# Substitutions in an antibody Fv against Immunity protein 74

The target was Immunity protein 74 from Bacteroidota.

Target sequence: MKITGTRSYILVEFDYRTIKIAGELTTTPAFYAYINSIKNWEPPYENMEVTNKEIEEIIKKVTEYNNPAFPIYFE

Starting Fv, with heavy and light chains each numbered sequentially: VH: EVQLQQSGAELVKPGASVKISCKASGYTYSAYEMNWVKQSRGKSLEWIGYITPDGDEINYNQRFKGKATLTVDKSSSTAYIQLNSLTSEDSAVYYCARTAFLAQLSMAYWGQGTSVTVSS VL: DIVMTQTTSSLSASLGDRVTISCRASQDISKLLNWYQQKPDGTVKLLLYYASYLNSGVPSRFSGSGSGTDYSLTISNLEPEDIATYYCQQGYSDPLTFGGGTKLEIK

Folding the sequences together gives this model.
């Protein structure tokens, strides 16, 4: 699983698709990802919505990523 | 592998402008911040600012506002810095450097540098 | 602006030595402190981030420590490839700022 990002969002590779999740970087440091920003997959799959089951799996896998230098929390 | 390839050295006269390119390769779809850094001969590194790959976020070190303009061409994965109204103080090596998200605000990948010489 | 100070501008050491390079921030930066190596040819590489985490591919003879305002980079078992200038950089707030650098020469 590959995660990239800026100070305002992350891109998470999930199987063959990518999801953009908005959030906020703090100086703790931590990235606080906004669950309500998880809507549609990134192109070429932008016409597909992320299901509630898929949201739960994304949160689980990102949380298991566990980088203590830059923890990611969902809000 | 991520690589950043910068355009070649520039020799210019005072008052001119120069535009340096930084082409990113090794990723098909990713998010990062592209930073620009100045190093005058024998001196430390100065952060100029950053721009995101889609151009939506830009921030400048106040010392470089009006001197530097950051842009991107998303279709070619190329970032640019334009330096205006050049003086001898602008003679330096200019680097592009991008973050890796998991080490945010640390610049994990650096271009080879572009030398700019302003000669009177 | 956060001022980063490396009081030692150059040092000379022998192969196999252990050296420590210091970096001080003008305020608490919460370990948001990165270290870079610039080779004589101008090549720049990230060595450490978040004060003490090694970047991918960096040898374990490099280590970092510190908190608050005081940070250090330690290089054990110096090798010829370690001839370089070392810079600290704070990632706490814009504008990002670098220390003045410490040039390492090997006798």
């Amino acid at each position: 699983m590959k995660i990239t990002g800026t100070r305002s969002y992350i891109l998470v590779e999930f199987d063959y698709r990518t999801i953009k999740i908005a959030g906020e970087l703090t100086t703790t440091p931590a990235f606080y990802a906004y669950i309500n920003s998880i809507k549609n997959w990134e192109p070429p799959y932008e016409n597909m919505e992320v299901t509630n089951k898929e949201i739960e799996e994304i949160i689980k896998k990102v949380t298991e990523y566990n980088n203590p230098a830059f923890p990611i929390y969902f809000e | 592998e991520v690589q950043l390839q910068q355009s070649g050295a520039e020799l210019v006269k005072p008052g001119a402008s120069v535009k340096i390119s930084c082409k990113a390769s090794g990723y098909t779809y990713s998010a990062y911040e592209m930073n620009w850094v100045k190093q005058s001969r024998g001196k430390s590194l100065e952060w100029i600012g950053y721009i995101t790959p889609d151009g939506d976020e830009i921030n400048y070190n106040q010392r470089f506002k009006g001197k530097a303009t950051l842009t991107v061409d998303k279709s070619s994965s190329t970032a640019y810095i334009q330096l205006n109204s050049l003086t001898s103080e602008d003679s330096a090596v200019y680097y592009c450097a991008r973050t890796a998200f998991l080490a945010q605000l640390s610049m994990a990948y650096w271009g080879q540098g572009t030398s700019v010489t302003v000669s009177s | 602006d956060i001022v980063m100070t490396q009081t030692t501008s150059s040092l000379s050491a022998s192969l196999g030595d252990r050296v420590t390079i210091s970096c001080r921030a003008s305020q608490d930066i919460s370990k948001l402190l990165n270290w870079y190596q610039q080779k004589p040819d101008g090549t720049v590489k990230l060595l450490l981030y978040y004060a003490s985490y090694l970047n991918s591919g960096v040898p374990s003879r490099f280590s970092g420590s510190g908190s608050g305002t005081d940070y250090s980079l330690t290089i054990s078992n110096l090798e010829p490839e370690d001839i370089a200038t070392y810079y600290c950089q704070q990632g706490y707030s814009d504008p990002l700022t670098f220390g003045g650098g410490t040039k390492l020469e090997i006798k």

All structures and binding effects described here were predicted by computation, and none was measured.

## Step 1: light Y53L

Light Y53, in CDR-L2, rested against target A69. With leucine there, computed binding was essentially unchanged, and the starting design remained the parent. The leucine only grazed target F70, while heavy D54 gained a salt bridge to target K20. The aromatic ring appeared dispensable.

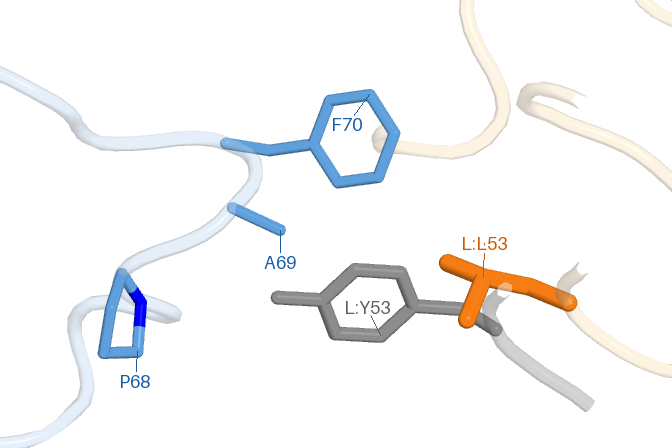
Light Y53L beside target P68, A69 and F70, with the old side chain in gray, the new one in orange and target residues in blue. These views use one predicted model apiece and draw its polar contacts as dashes; the text goes by what most predictions agree on, which may be fewer bonds.

## Step 2: heavy F101V

Heavy F101, in CDR-H3, lay against target I3, T4, G5, I10, F31 and I72, a largely hydrophobic patch. Predicted affinity held about level with valine, and the parent was kept. Valine reached only target I3 and T4. The contacts do not explain why giving up so much packing cost so little.

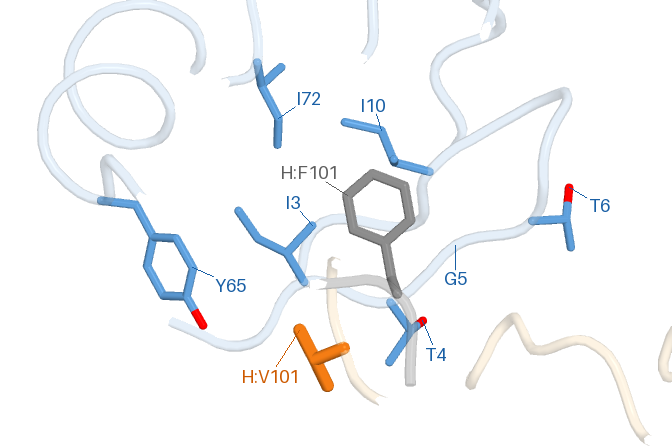
Heavy F101V with target I3, T4, G5, T6, I10, Y65 and I72.

## Step 3: light Y92E

Light Y92, in CDR-L3, leaned on target T27. Glutamate sent computed binding sharply down and was discarded. It still touched target T27, and heavy Y32 gained contact with target T4, but heavy Y29 lost target T18 and E42. A charged group may have been a poor replacement for the ring's broad surface, and the distant losses suggested a shifted pose.

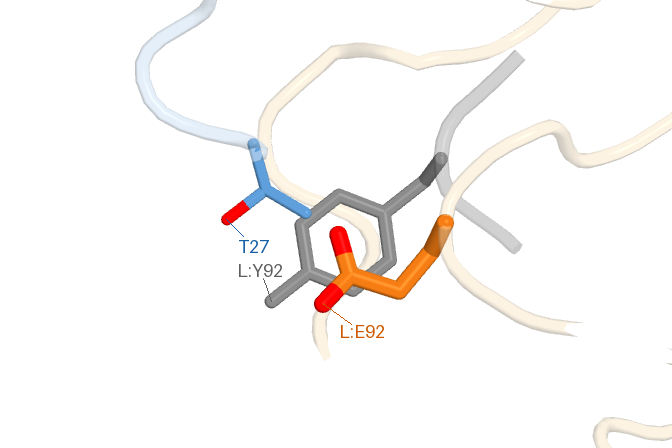
Light Y92E next to target T27.

## Step 4: light Y50I

Light Y50, in CDR-L2, sat against target P29. Isoleucine made no real difference to predicted affinity and was not adopted. It merely brushed the proline, while heavy Y29 lost target T18 and heavy F101 lost target F31. These contacts apparently contributed little.

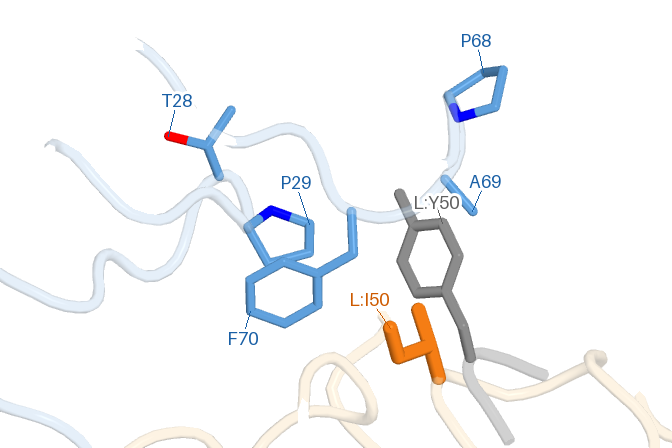
Light Y50I with target T28, P29, P68, A69 and F70.

## Step 5: heavy E57I

Heavy E57, in CDR-H2, hydrogen-bonded to target S8. Computed binding went down with isoleucine, so glutamate stayed. The new side chain hardly met the serine, and heavy Y29 again let go of target T18 and E42. An exposed hydroxyl probably favored a polar partner, which isoleucine could not provide.

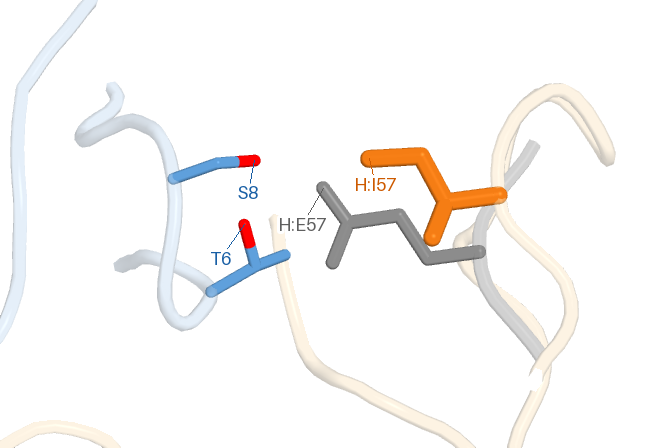
Heavy E57I near target T6 and S8.

## Step 6: heavy E33R

Heavy E33, in CDR-H1, contacted target T6 and R7, forming both a salt bridge to the arginine and a hydrogen bond to its backbone. Predicted affinity fell steeply on reversing the charge, and the substitution was dropped. The complex could no longer be modelled reliably, so new contacts were unknown. Most likely, replacing an ion pair with two facing positive charges disrupted the site.

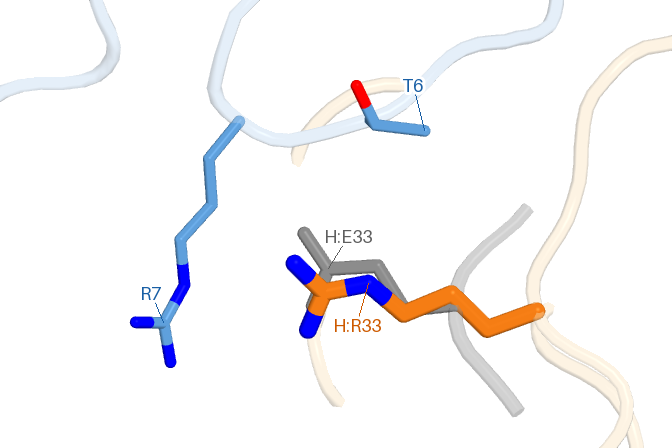
Heavy E33R with target T6 and R7.

## Step 7: light Y53I

This step returned to light Y53, the tyrosine against target A69. Isoleucine left computed binding about where it was, and the parent stood. Only a faint contact with target A69 remained, and the salt bridge between heavy D54 and target K20 reappeared. Together with step 1, this suggested a tolerant position.

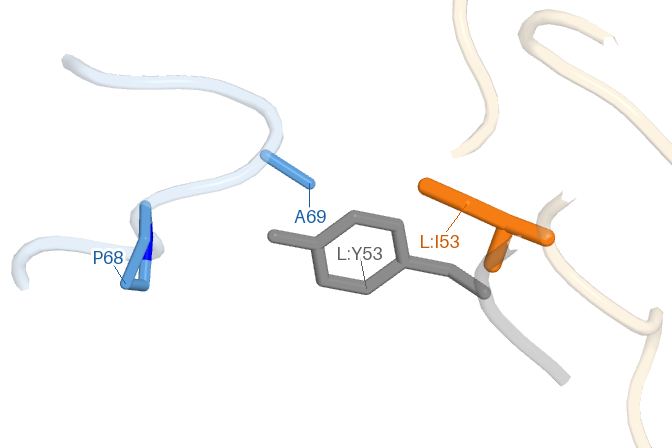
Light Y53I beside target P68 and A69.

## Step 8: heavy A31I

Heavy A31, in CDR-H1, nestled against target T4, G5, Y9 and L11, its backbone hydrogen-bonded to target T4 and the backbone of target G5. Isoleucine brought a large fall in predicted affinity and was rejected. It touched only target T4 and L11, and both hydrogen bonds vanished. Heavy Y32 picked up target T4, but heavy Y29 lost target L11, T18 and its hydrogen bond to target E42. The extra bulk probably pushed the loop off the target strand.

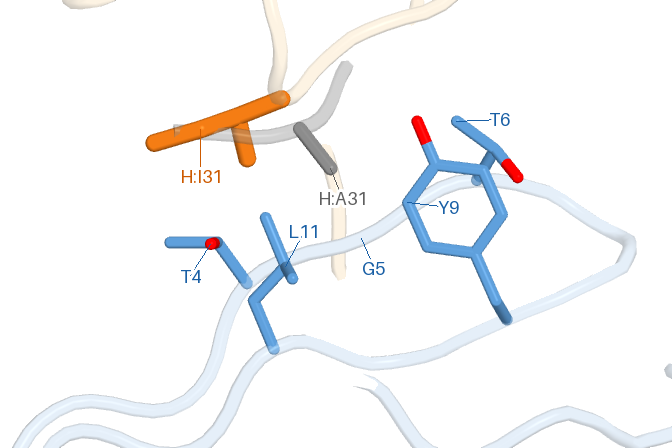
Heavy A31I among target T4, G5, T6, Y9 and L11.

## Step 9: heavy L102T

Heavy L102, in CDR-H3, made only glancing contact with target Y65, N67 and F70. Computed binding went up with threonine, and this design became the parent. The backbone of heavy T102 hydrogen-bonded to target N67, and heavy L105 gained contact with target T6. Replacing a poorly engaged leucine with a smaller, polar residue may have let the loop settle closer.

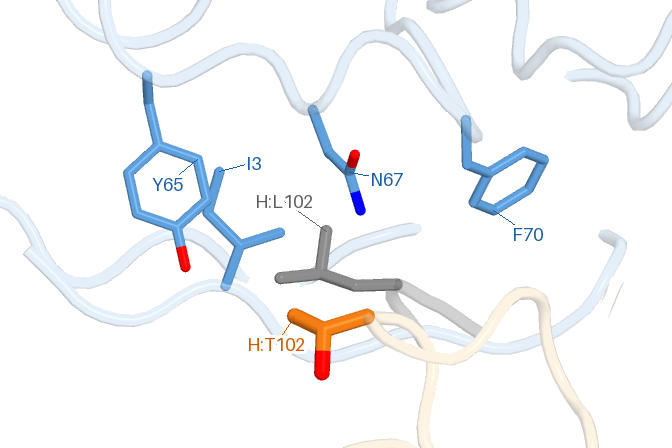
Heavy L102T with target I3, Y65, N67 and F70.

## Step 10: heavy Y32G

Heavy Y32, in CDR-H1, skimmed target G5 and T6. Removing its side chain left predicted affinity roughly steady, and the parent was retained. Glycine kept the same faint contacts, although heavy A31 lost its backbone hydrogen bond to target G5. The ring seemed to add little.

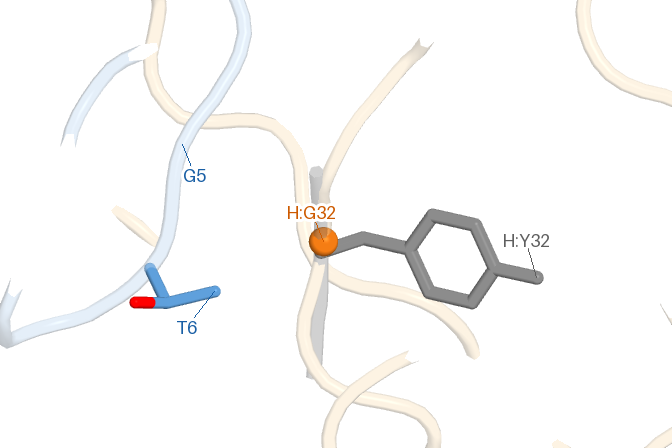
Heavy Y32G near target G5 and T6.

## Step 11: heavy L105V

Heavy L105, in CDR-H3, fitted against target T6, R7 and L25. With valine, computed binding went down a long way, so leucine was kept. Valine scarcely reached target R7 and L25. Heavy Q104 gained a hydrogen bond to the backbone of target T6 but lost target P29, heavy F101 lost target F31, and heavy T102 lost its bond to target N67. Leucine's reach probably helped seat the whole loop.

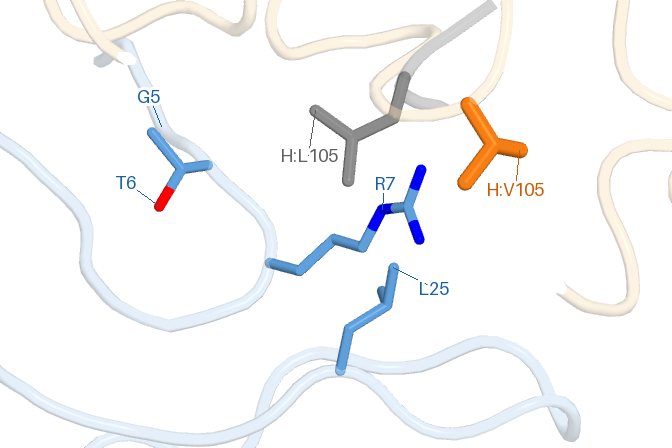
Heavy L105V with target G5, T6, R7 and L25.

## Step 12: heavy A31N

Asparagine next replaced heavy A31, the alanine held close to target T4, G5, Y9 and L11. Predicted affinity fell, and alanine stayed. Yet asparagine preserved both backbone hydrogen bonds and added side-chain bonds to target T6 and Y9, so the contacts alone did not explain the decline. Crowding would fit both substitutions here, perhaps compounded by the cost of stripping water from an amide.

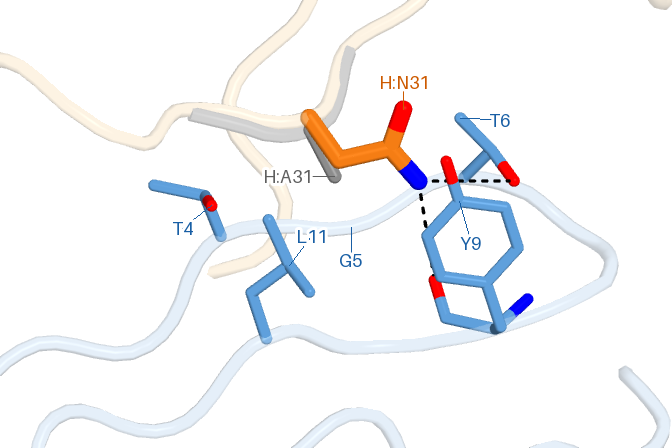
Heavy A31N among target T4, G5, T6, Y9 and L11.

## Step 13: light S30N

Light S30, in CDR-L1, was just within reach of target T27. Predicted affinity rose with asparagine, which joined heavy L102T in the new parent. Light N30 hydrogen-bonded to the backbone of target T27 and T28. Its longer side chain presumably bridged a gap to this loop that serine could not span.

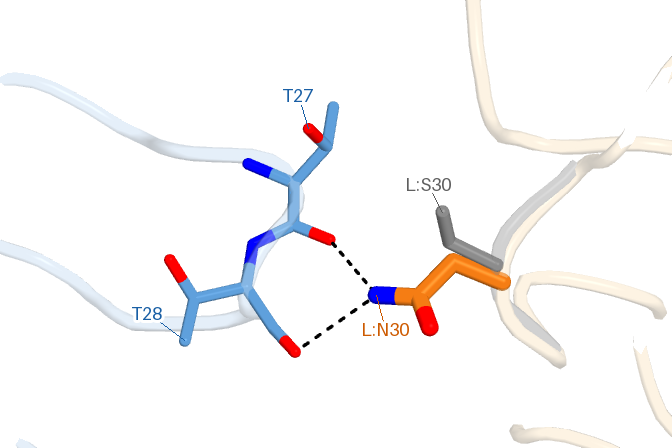
Light S30N beside target T27 and T28.

## Step 14: heavy L105G

Heavy L105, still against target T6, R7 and L25, was changed to glycine. Computed binding went down heavily, and the substitution was set aside. Glycine had no lasting contact with the target. Heavy Q104 gained contact with target L25 but lost target P29 and a hydrogen bond to the backbone of target A69. As with valine, an underfilled site appeared to rearrange CDR-H3.

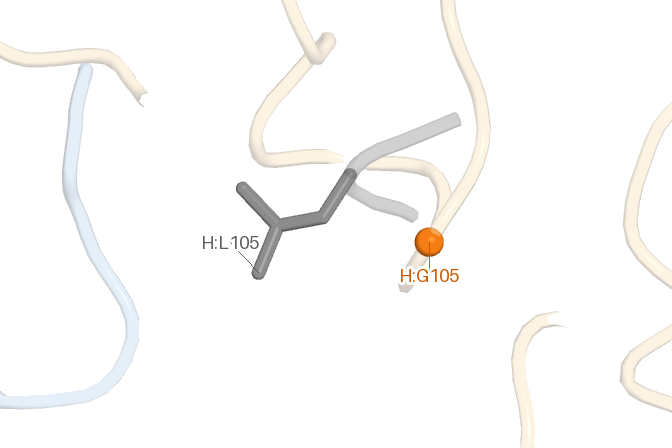
Heavy L105G, with the old binder laid onto the new pose and no target residue close enough to draw.

## Step 15: heavy Y32I

Heavy Y32, lightly touching target G5 and T6, was changed to isoleucine. Predicted affinity fell, so tyrosine remained. The contacts were unchanged and offered no explanation. Since glycine had been tolerated, the likelier cause was an awkward fit of the β-branched side chain within the loop, rather than loss of the ring.

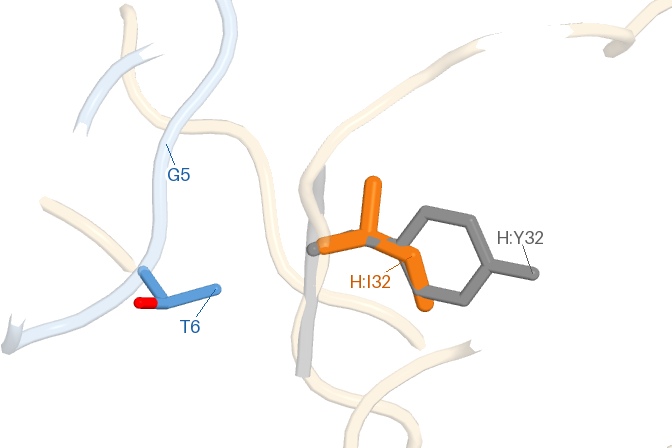
Heavy Y32I near target G5 and T6.

## Step 16: heavy P53N

Heavy P53, in CDR-H2, lay at the edge of target Y9. Asparagine made computed binding go up and was carried into the parent. Its own contact stayed marginal, but neighboring heavy D54 gained a hydrogen bond to target Y9, while heavy A31 lost its packing against target T4. Removing proline's backbone constraint may have freed the loop to position the aspartate.

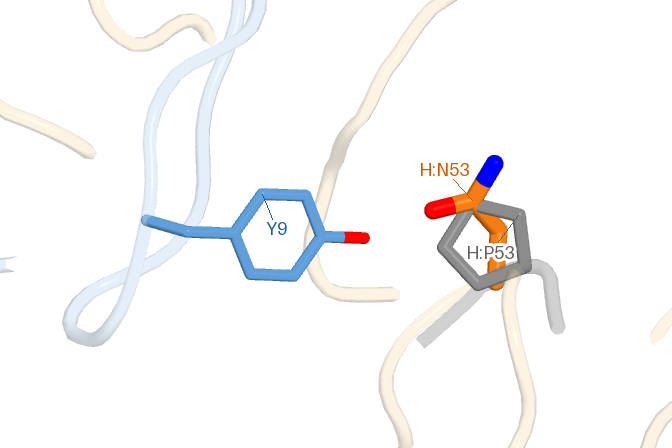
Heavy P53N next to target Y9.

## Step 17: heavy A100S

Heavy A100, in CDR-H3, had no persistent contact with the target. Predicted affinity hardly moved with serine, and the parent was kept. Serine also stayed clear of the target. The backbone hydrogen bond from heavy T102 to target N67, absent in this parent, returned without evident benefit.

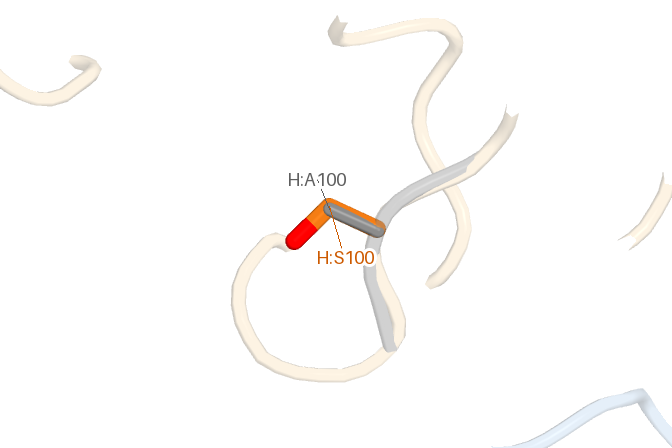
Heavy A100S, with no target residue near enough to draw.

## The resulting design

The best design was the one from step 16, carrying heavy P53N + heavy L102T + light S30N. Its predicted affinity was far above that of the starting Fv, and its interface was modelled with confidence.

Final sequence: VH: EVQLQQSGAELVKPGASVKISCKASGYTYSAYEMNWVKQSRGKSLEWIGYITNDGDEINYNQRFKGKATLTVDKSSSTAYIQLNSLTSEDSAVYYCARTAFTAQLSMAYWGQGTSVTVSS VL: DIVMTQTTSSLSASLGDRVTISCRASQDINKLLNWYQQKPDGTVKLLLYYASYLNSGVPSRFSGSGSGTDYSLTISNLEPEDIATYYCQQGYSDPLTFGGGTKLEIK

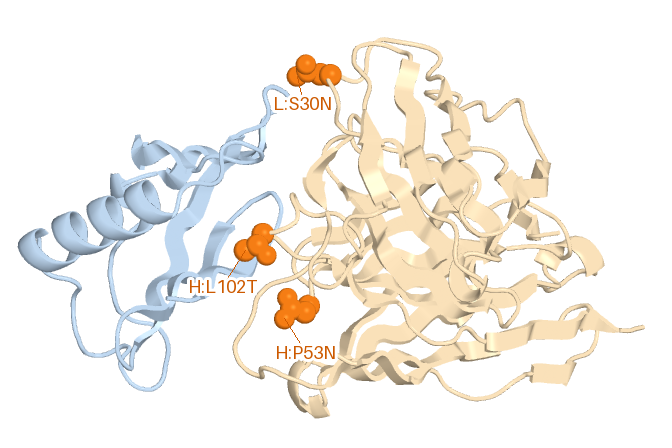
The whole final complex, with the target in pale blue, the binder in pale orange and side chains that differ from the start as orange spheres.

## What the target wants from a binder

The predictions favored a close fit around target T4 through Y9. That meant an acidic residue at heavy 33 facing target R7, a small one at heavy 31 beside target T4 and G5, and leucine's hydrophobic reach at heavy 105 against target T6, R7 and L25. They also favored a hydrogen-bonding partner at heavy 57 for target S8, and tyrosine over glutamate at light 92 against target T27.

The predicted gains came from placing modestly sized polar residues where contact had been marginal: asparagine at light 30 for the backbone of target T27 and T28, asparagine at heavy 53 to let heavy D54 engage target Y9, and threonine at heavy 102, whose bond to target N67 did not persist in the final model. Light 50, light 53 and heavy 101 tolerated the aliphatic replacements tried.

The predictions argued against positive charge opposite target R7, added bulk at heavy 31, a shorter side chain at heavy 105, negative charge at light 92, and isoleucine at heavy 32 or 57. Extra hydrogen bonds did not by themselves raise computed binding, as heavy A31N showed.